# Nanobody substitutions against a Dolichocephalovirinae head-to-tail stopper

The surface covered by this nanobody lay on the head-to-tail stopper of an unclassified Dolichocephalovirinae virus. It comprised the end of a helix and the following loop, a second loop, neighbouring strands and the C-terminus.

Target sequence: MRAILRRAIRQAFLALGDIPVKATYKVKTSDSVYDPETGTSSTPSQLIDLPLVAFTRFTVKEMDRDPKIAAKDVKVLFPMEDLGREPSEDDTVIDNKGREWEIVRVLGEPSEQLGMLQCRLS

Starting nanobody: QVQLVESGGGLVQAGGSLRLSCAASGFTISKTSTYWYRQAPGKEREWVAAIYKIGGGTRYADSVKGRFTISRDNAKNTVYLQMNSLKPEDTAVYYCNVDAKNPYGYKGSYWGQGTQVTVSA

Co-folded model of the target and the binder:
């Protein structure tokens, strides 16, 4: 069942032609890494390439039903299999123009094969 | 510890005005979005207004557009709801709500205790 759904989702994205774009998912870890040689700490991050990402607007109906959606928020859609982990509200998405989007909410359930995020420009 | 305290409710005649306050502690209110909800007796809680973190603007329910104004004072860590041209239909307990991270980094949904607004004919 999941393999059939994954294939169908990827086929749907490919059928959108040039609407999906490449984007980068930036994972933010909560752990600081202390470097004893420099005496400094940093929070490492990991970058995951997402080859098929749709950036869409929320509909007026969706915004009317959900006051937590701001007018300039975008819905970010991608095949979940391309991420390889559960998305987190601590992470960000970098679009194909280099703009960094905060993940405001992860929409839908993690077991779904379609990644869906509510994002807002930093 | 994340806390929200509403104040400013009371009894007012129709056409009057009230300003509600939502004072926040344990987090910086400007780094999150704040929502006002209300609940009239025998009715479901309904959304009234939103102010989004800095840069996000505001939104209002159709029933209060043009009469209510949500604002934020970052120095006082407080969100306000200015309610003008009040109608008896505005009678409800008003609640503020935020989604915020506690000092340990865990995100939660936080509600105040509510403040009663009563608008007499």
């Amino acid at each position: 069942m999941r393999a059939i759904l994954r294939r169908a989702i990827r086929q749907a994205f490919l059928a959108l032609g040039d609407i999906p774009v490449k984007a980068t998912y930036k994972v933010k870890t909560s752990d600081s890494v202390y470097d004893p040689e420099t005496g400094t700490s940093s929070t490492p991050s990991q970058l995951i390439d997402l080859p098929l990402v749709a950036f869409t607007r929320f509909t007026v109906k969706e915004m009317d039903r959900d006051p937590k959606i701001a007018a300039k928020d975008v819905k970010v859609l991608f095949p979940m299999e391309d991420l390889g982990r559960e998305p987190s509200e601590d992470d960000t998405v970098i679009d194909n123009k280099g703009r960094e989007w905060e993940i405001v909410r992860v929409l839908g359930e993690p077991s779904e094969q379609l990644g869906m995020l509510q994002c807002r420009l930093s | 510890q994340v806390q929200l305290v509403e104040s400013g409710g009371g009894l007012v005649q129709a056409g009057g005005s009230l300003r509600l306050s939502c004072a926040a502690s344990g987090f910086t209110i400007s780094k999150t979005s704040t929502y006002w909800y209300r609940q009239a007796p025998g009715k479901e809680r309904e959304w009234v207004a939103a102010i989004y973190k800095i840069g996000g603007g505001t939104r209002y329910a159709d029933s209060v557009k043009g009469r209510f104004t949500i604002s934020r004072d970052n120095a006082k860590n407080t969100v306000y709801l200015q309610m003008n041209s009040l109608k008896p239909e505005d009678t409800a307990v008003y609640y503020c709500n935020v989604d915020a991270k506690n000092p340990y980094g865990y995100k939660g949904s936080y509600w105040g205790q509510g403040t009663q607004v009563t608008v007499s004919a």

All structures and binding outcomes here were computed, and none was measured. Numbering is sequential along each chain and follows no antibody scheme. Each variant altered the best binder so far, called the parent sequence.

## Y to I at position 52, D to F at position 99

The starting binder had no reliable pose, so Y52 in CDR2 and D99 in CDR3 had no assignable partners. Substituting isoleucine and phenylalanine seemed unfavorable to predicted binding. The variant also lacked a reliable pose, leaving the decline unexplained.

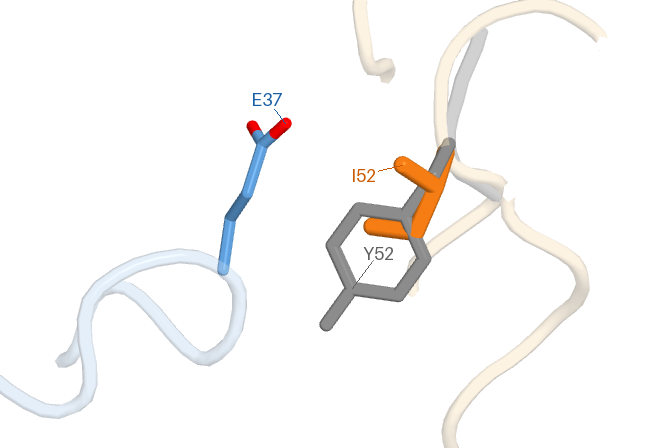
Position 52 is overlaid near target E37, with the old tyrosine gray, the new isoleucine orange and the target blue. Each close-up shows one of several predicted models, with close polar atoms joined by dashes; the text follows the consensus of the predictions, so the two can differ.

## R to V at position 59

The partners of R59 in CDR2 were likewise unknown. With valine there, predicted affinity fell. The pose remained too uncertain to suggest why, and the starting sequence was kept.

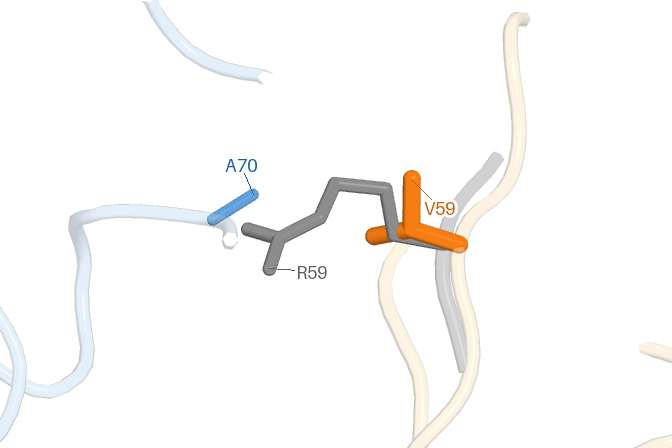
R to V at position 59, overlaid near target A70.

## I to G at position 54, G to N at position 55

Neither I54 nor G55 in CDR2 had dependable contacts. On substituting glycine and asparagine, predicted binding improved greatly, and this became the parent sequence. A credible pose emerged, in which N55 hydrogen-bonded to the backbone of target S122 while G54 made no consistent contact. Removing a branched side chain may have let the loop approach the target's C-terminus, but neither substitution was tested alone.

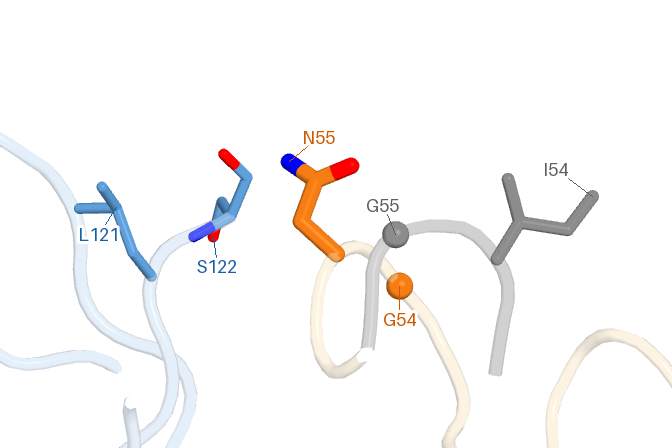
I to G at position 54 and G to N at position 55, near target L121 and S122.

## K to E at position 53, N to L at position 55

In CDR2, K53 formed a salt bridge with target E102, and N55 bonded to target S122. Predicted binding strength for the glutamate and leucine variant seemed about level with the parent sequence, which was retained. E53 only grazed target R120, and L55 rested against target S122. Either the lost polar contacts were worth little or the new packing offset them.

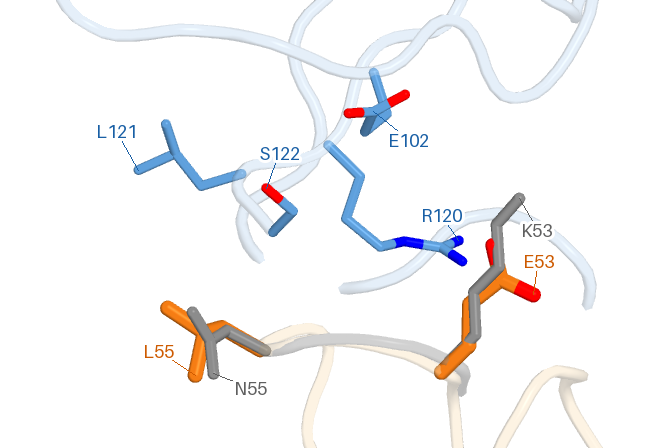
K to E at position 53 and N to L at position 55, near target E102, R120 and S122.

## Y to I at position 106

Y106 in CDR3 had no lasting contact with the target. Isoleucine there seemed inconsequential for predicted binding and was not kept. It found no partner either, suggesting that this position lay outside the interface.

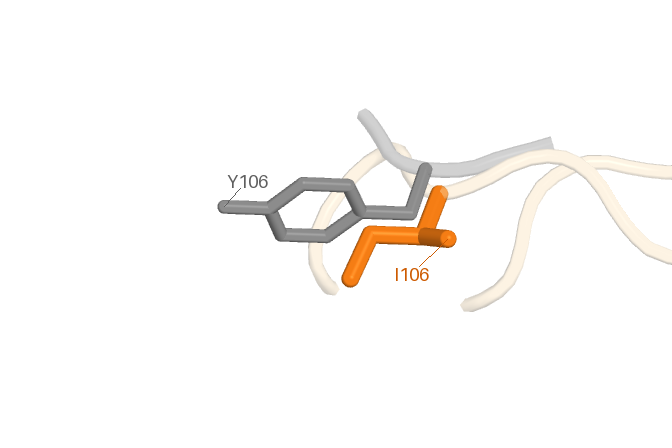
Y to I at position 106, with no target residue close enough to draw.

## S to T at position 33, D to E at position 99

S33 in CDR1 brushed target R120, and D99 formed a salt bridge with target K68. With threonine and glutamate, predicted affinity fell sharply. The binder could no longer be placed reliably. Both substitutions preserved the chemistry while adding a carbon, so space may have been tight at one or both sites.

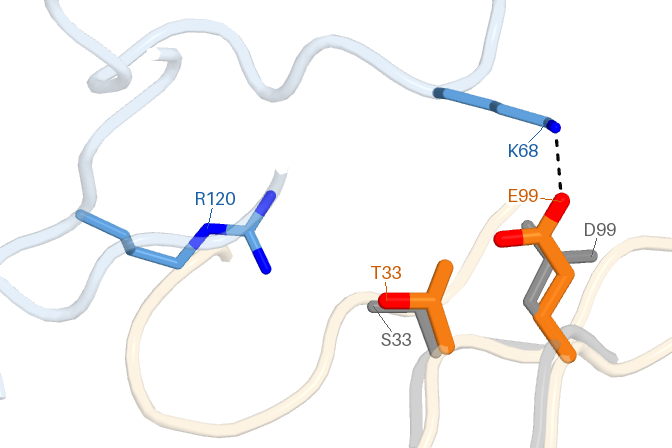
S to T at position 33 and D to E at position 99, near target K68 and R120.

## Y to W at position 52, R to I at position 59

Y52 hydrogen-bonded to the backbone of target P67 and I69 and nestled against target K68, I69, A70 and R120. R59 bonded to the backbone of target M63, D66 and I69 and lay against target M63 and A70. On substituting tryptophan and isoleucine, predicted binding suffered badly. No dependable pose remained. Tryptophan lacks tyrosine's hydroxyl and isoleucine has no side-chain donors, so the pair probably dismantled the bonds to the target's backbone.

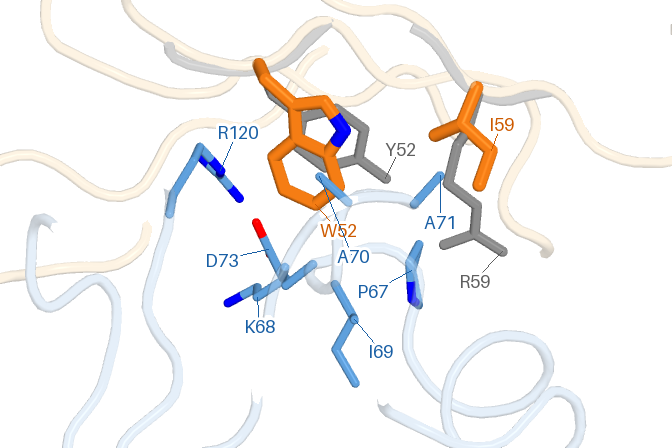
Y to W at position 52 and R to I at position 59, overlaid near target P67 to A71 and R120.

## K to W at position 53, D to Y at position 99

K53 and D99 formed salt bridges with target E102 and K68, respectively. Predicted binding strength for the tryptophan and tyrosine variant seemed higher, and it became the parent sequence. W53 lay across target E102, V104 and R120, while Y99 hydrogen-bonded to target E89. Binder Y35 also met target P67, and N55 gained packing and a backbone-to-backbone hydrogen bond with target L121. The broad indole plausibly suited the valine and the aliphatic stems of its charged neighbours, although this variant alone could not apportion credit.

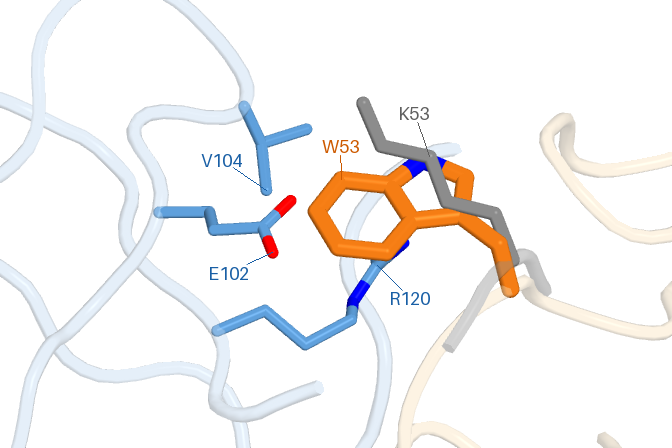
K to W at position 53, near target E102, V104 and R120.

## G to E at position 54, S to N at position 109

G54 skimmed target R120, L121 and S122, and S109 in CDR3 just reached target K68. Glutamate and asparagine together seemed highly unfavorable to predicted binding. The pose became uncertain. Glutamate may have crowded the target's C-terminus or been repelled by nearby negative charge, though N109 could have contributed.

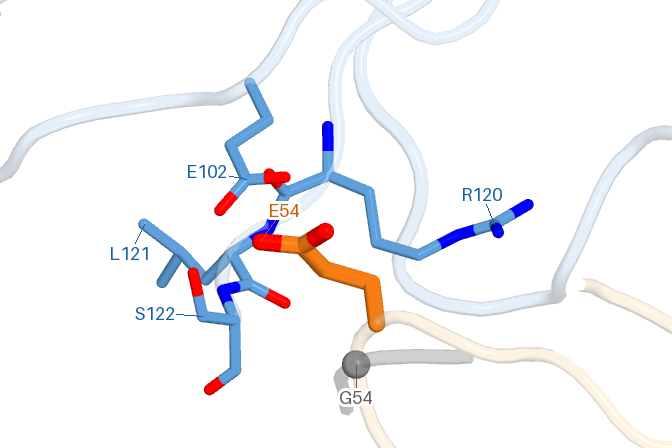
G to E at position 54, overlaid near target E102 and R120 to S122.

## Y to D at position 99

Y99 hydrogen-bonded to target E89. With aspartate restored, predicted affinity rose, and the substitution was carried forward. D99 regained its salt bridge to target K68, apparently a more useful contact than the neutral hydrogen bond. The new parent sequence differed from the earlier K53 parent only by W53, which isolated tryptophan as a predicted gain.

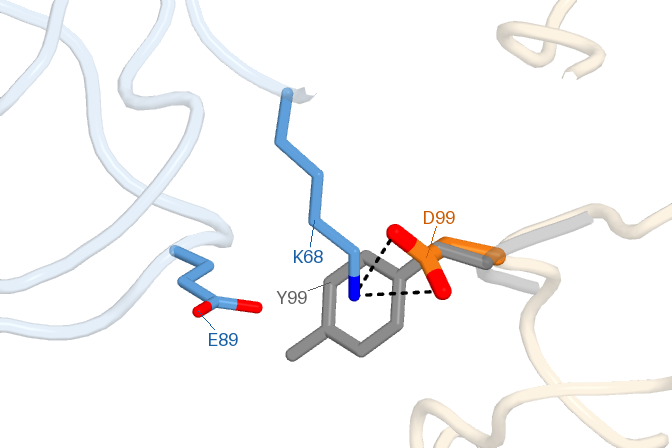
Y to D at position 99, near target K68 and E89.

## N to G at position 55, K to R at position 107

N55 held target L121 through packing and a backbone bond, while K107 in CDR3 formed a salt bridge with target E89. On substituting glycine and arginine, predicted binding suffered. G55 kept the backbone bond but lost the packing, and R107 lay against target E89, bridging to both it and target D90. Lost packing or a looser CDR2 may have outweighed the added charge pairing, but the effects were not separated.

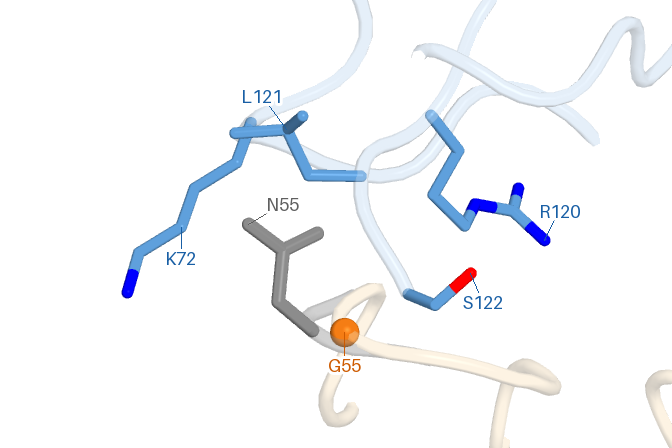
N to G at position 55, near target K72 and R120 to S122.

## G to V at position 54, D to R at position 99

G54 lightly touched the target's C-terminal residues, and D99 paired with target K68. Predicted binding strength for the valine and arginine variant seemed far lower than for the parent sequence. No trustworthy pose was found. Likely causes were crowding by valine, repulsion between arginine and target K68, or both.

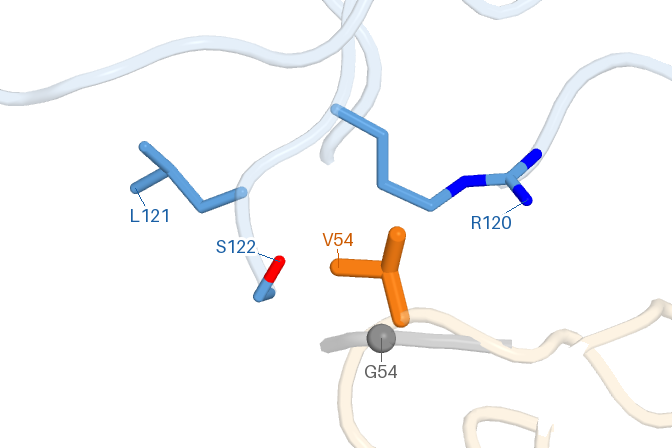
G to V at position 54, overlaid near target R120, L121 and S122.

## S to G at position 33

In this parent sequence, S33 hydrogen-bonded to target R120. Glycine seemed to matter little to predicted binding and was not adopted. G33 made no persistent contact, while D99 gained packing against target K68. The serine's bond was apparently dispensable or compensated.

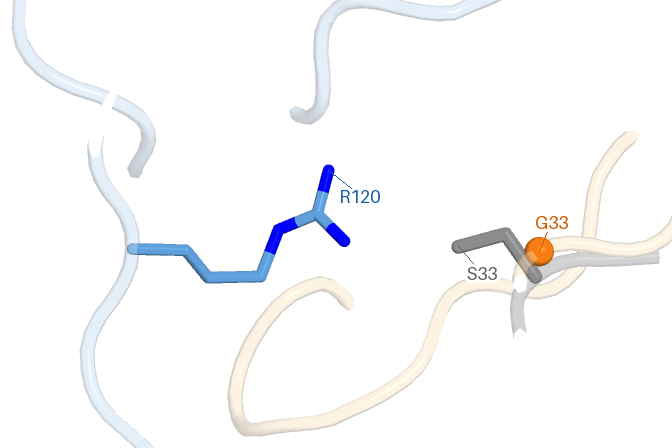
S to G at position 33, near target R120.

## Y to D at position 52

Y52 bonded to the backbone of target P67 and I69 and sat between that loop and target R120. With aspartate, predicted affinity fell steeply. The pose shifted, leaving D52 against target A70 and bonded to the backbone of target A71. W53 left target E102 and V104 for target K72, D73 and L121, and S33 lost its bond to target R120. Aspartate was probably too short to fill the ring's space and keep the binder in register.

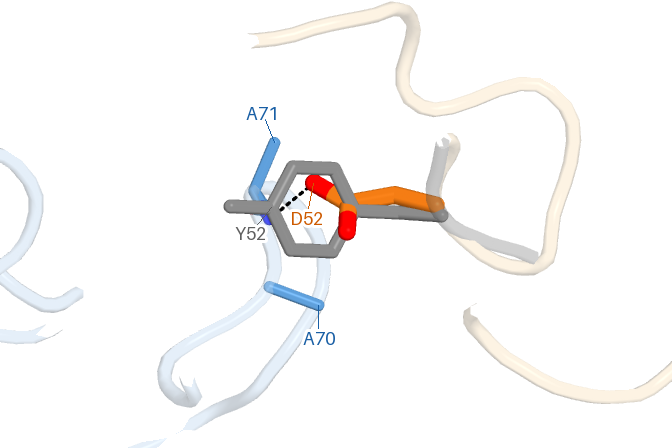
Y to D at position 52, overlaid near target A70 and A71.

## S to R at position 33

S33 had target R120 as its hydrogen-bond partner. On substituting arginine, predicted binding suffered severely. The binder lost its defined placement. Since glycine had been tolerated, added bulk and positive charge beside target R120 were likelier causes than the missing bond.

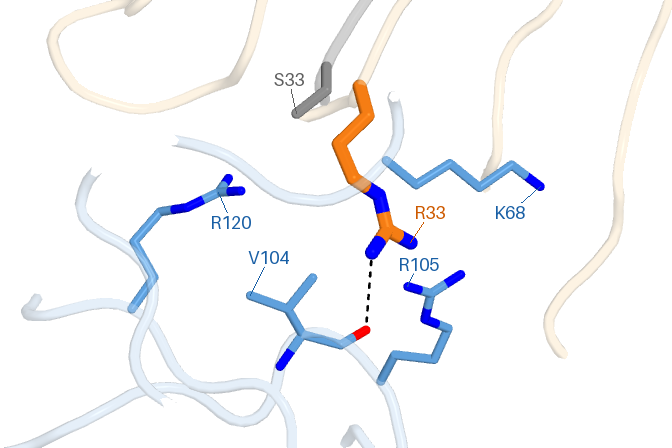
S to R at position 33, near target K68, V104, R105 and R120.

## Y to H at position 52, D to Y at position 99

Y52 engaged the target loop from P67 to A70, and D99 paired with target K68. Predicted binding strength for the histidine and tyrosine variant seemed far below that of the parent sequence. Its pose was unresolved. Y99 alone had been compatible with a defined pose, which implicated histidine, perhaps because it could not reach the backbone as tyrosine's hydroxyl did.

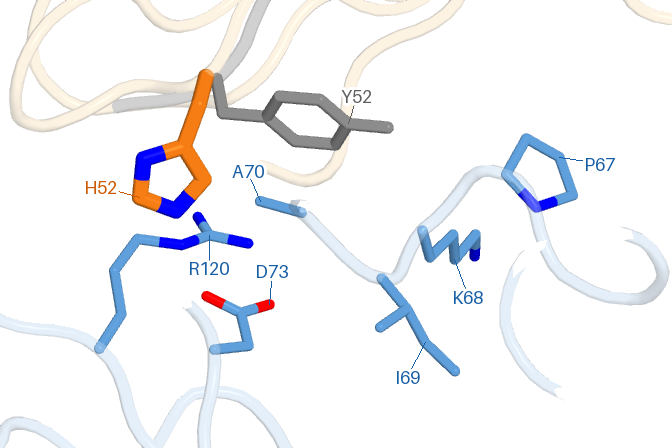
Y to H at position 52, overlaid near target P67 to A70 and R120.

## Y to D at position 52, R to I at position 59

Y52 and R59 both bonded to the target backbone between M63 and I69. Aspartate and isoleucine, placed in the parent sequence, seemed strongly unfavorable to predicted binding. No convincing pose survived. D52 had been very costly alone, so the share owed to I59 remained unclear.

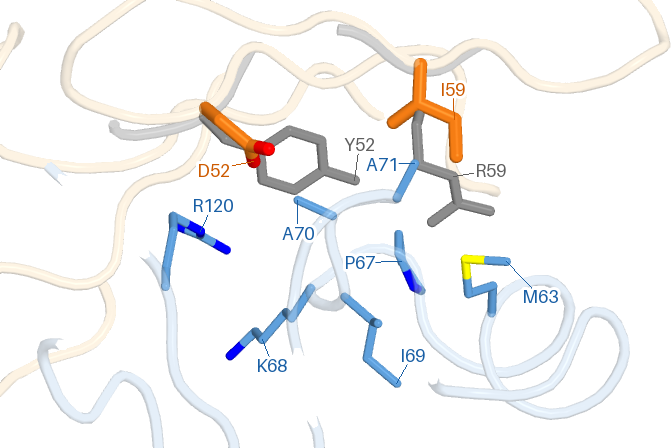
Y to D at position 52 and R to I at position 59, overlaid near target M63, P67 to A71 and R120.

## The resulting design and the target's preferences

The best design came from restoring D99. It differed from the start by K to W at position 53, I to G at position 54 and G to N at position 55. Its predicted binding was far better, and its interface was modelled with confidence.

Final nanobody: QVQLVESGGGLVQAGGSLRLSCAASGFTISKTSTYWYRQAPGKEREWVAAIYWGNGGTRYADSVKGRFTISRDNAKNTVYLQMNSLKPEDTAVYYCNVDAKNPYGYKGSYWGQGTQVTVSA

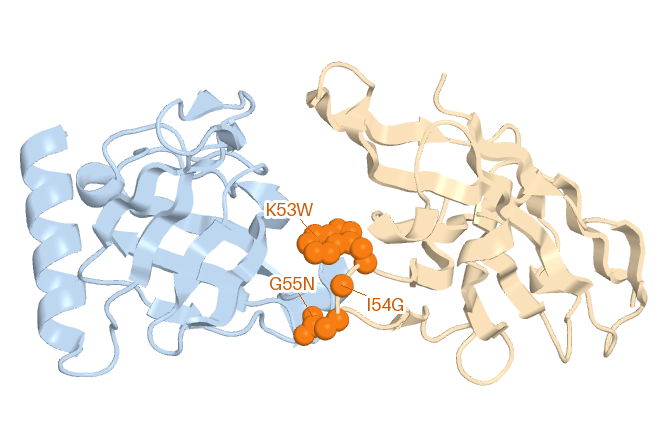
The whole complex, with the target pale blue, the binder pale orange and side chains changed from the start as orange spheres.

The predictions favored an interface carried mainly by CDR2. Y52 and R59 supplied long hydrogen-bond donors for the target backbone from M63 to I69, and W53 supplied a broad aromatic face for target E102, V104 and R120. Glycine at 54, paired with asparagine at 55, suited the target's C-terminus.

Around this core, the models preferred a short acidic residue at 99 for target K68 and a small residue at 33. Binder K101 and K107 formed salt bridges with target D90 and E89, and binder Y35 and W47 rested against target K68 and P67, respectively, though none was varied alone. The predictions argued against replacing Y52, R59 or D99, and against bulk or positive charge at 33. Side chains at 54 also looked best avoided, although that evidence came only from paired substitutions.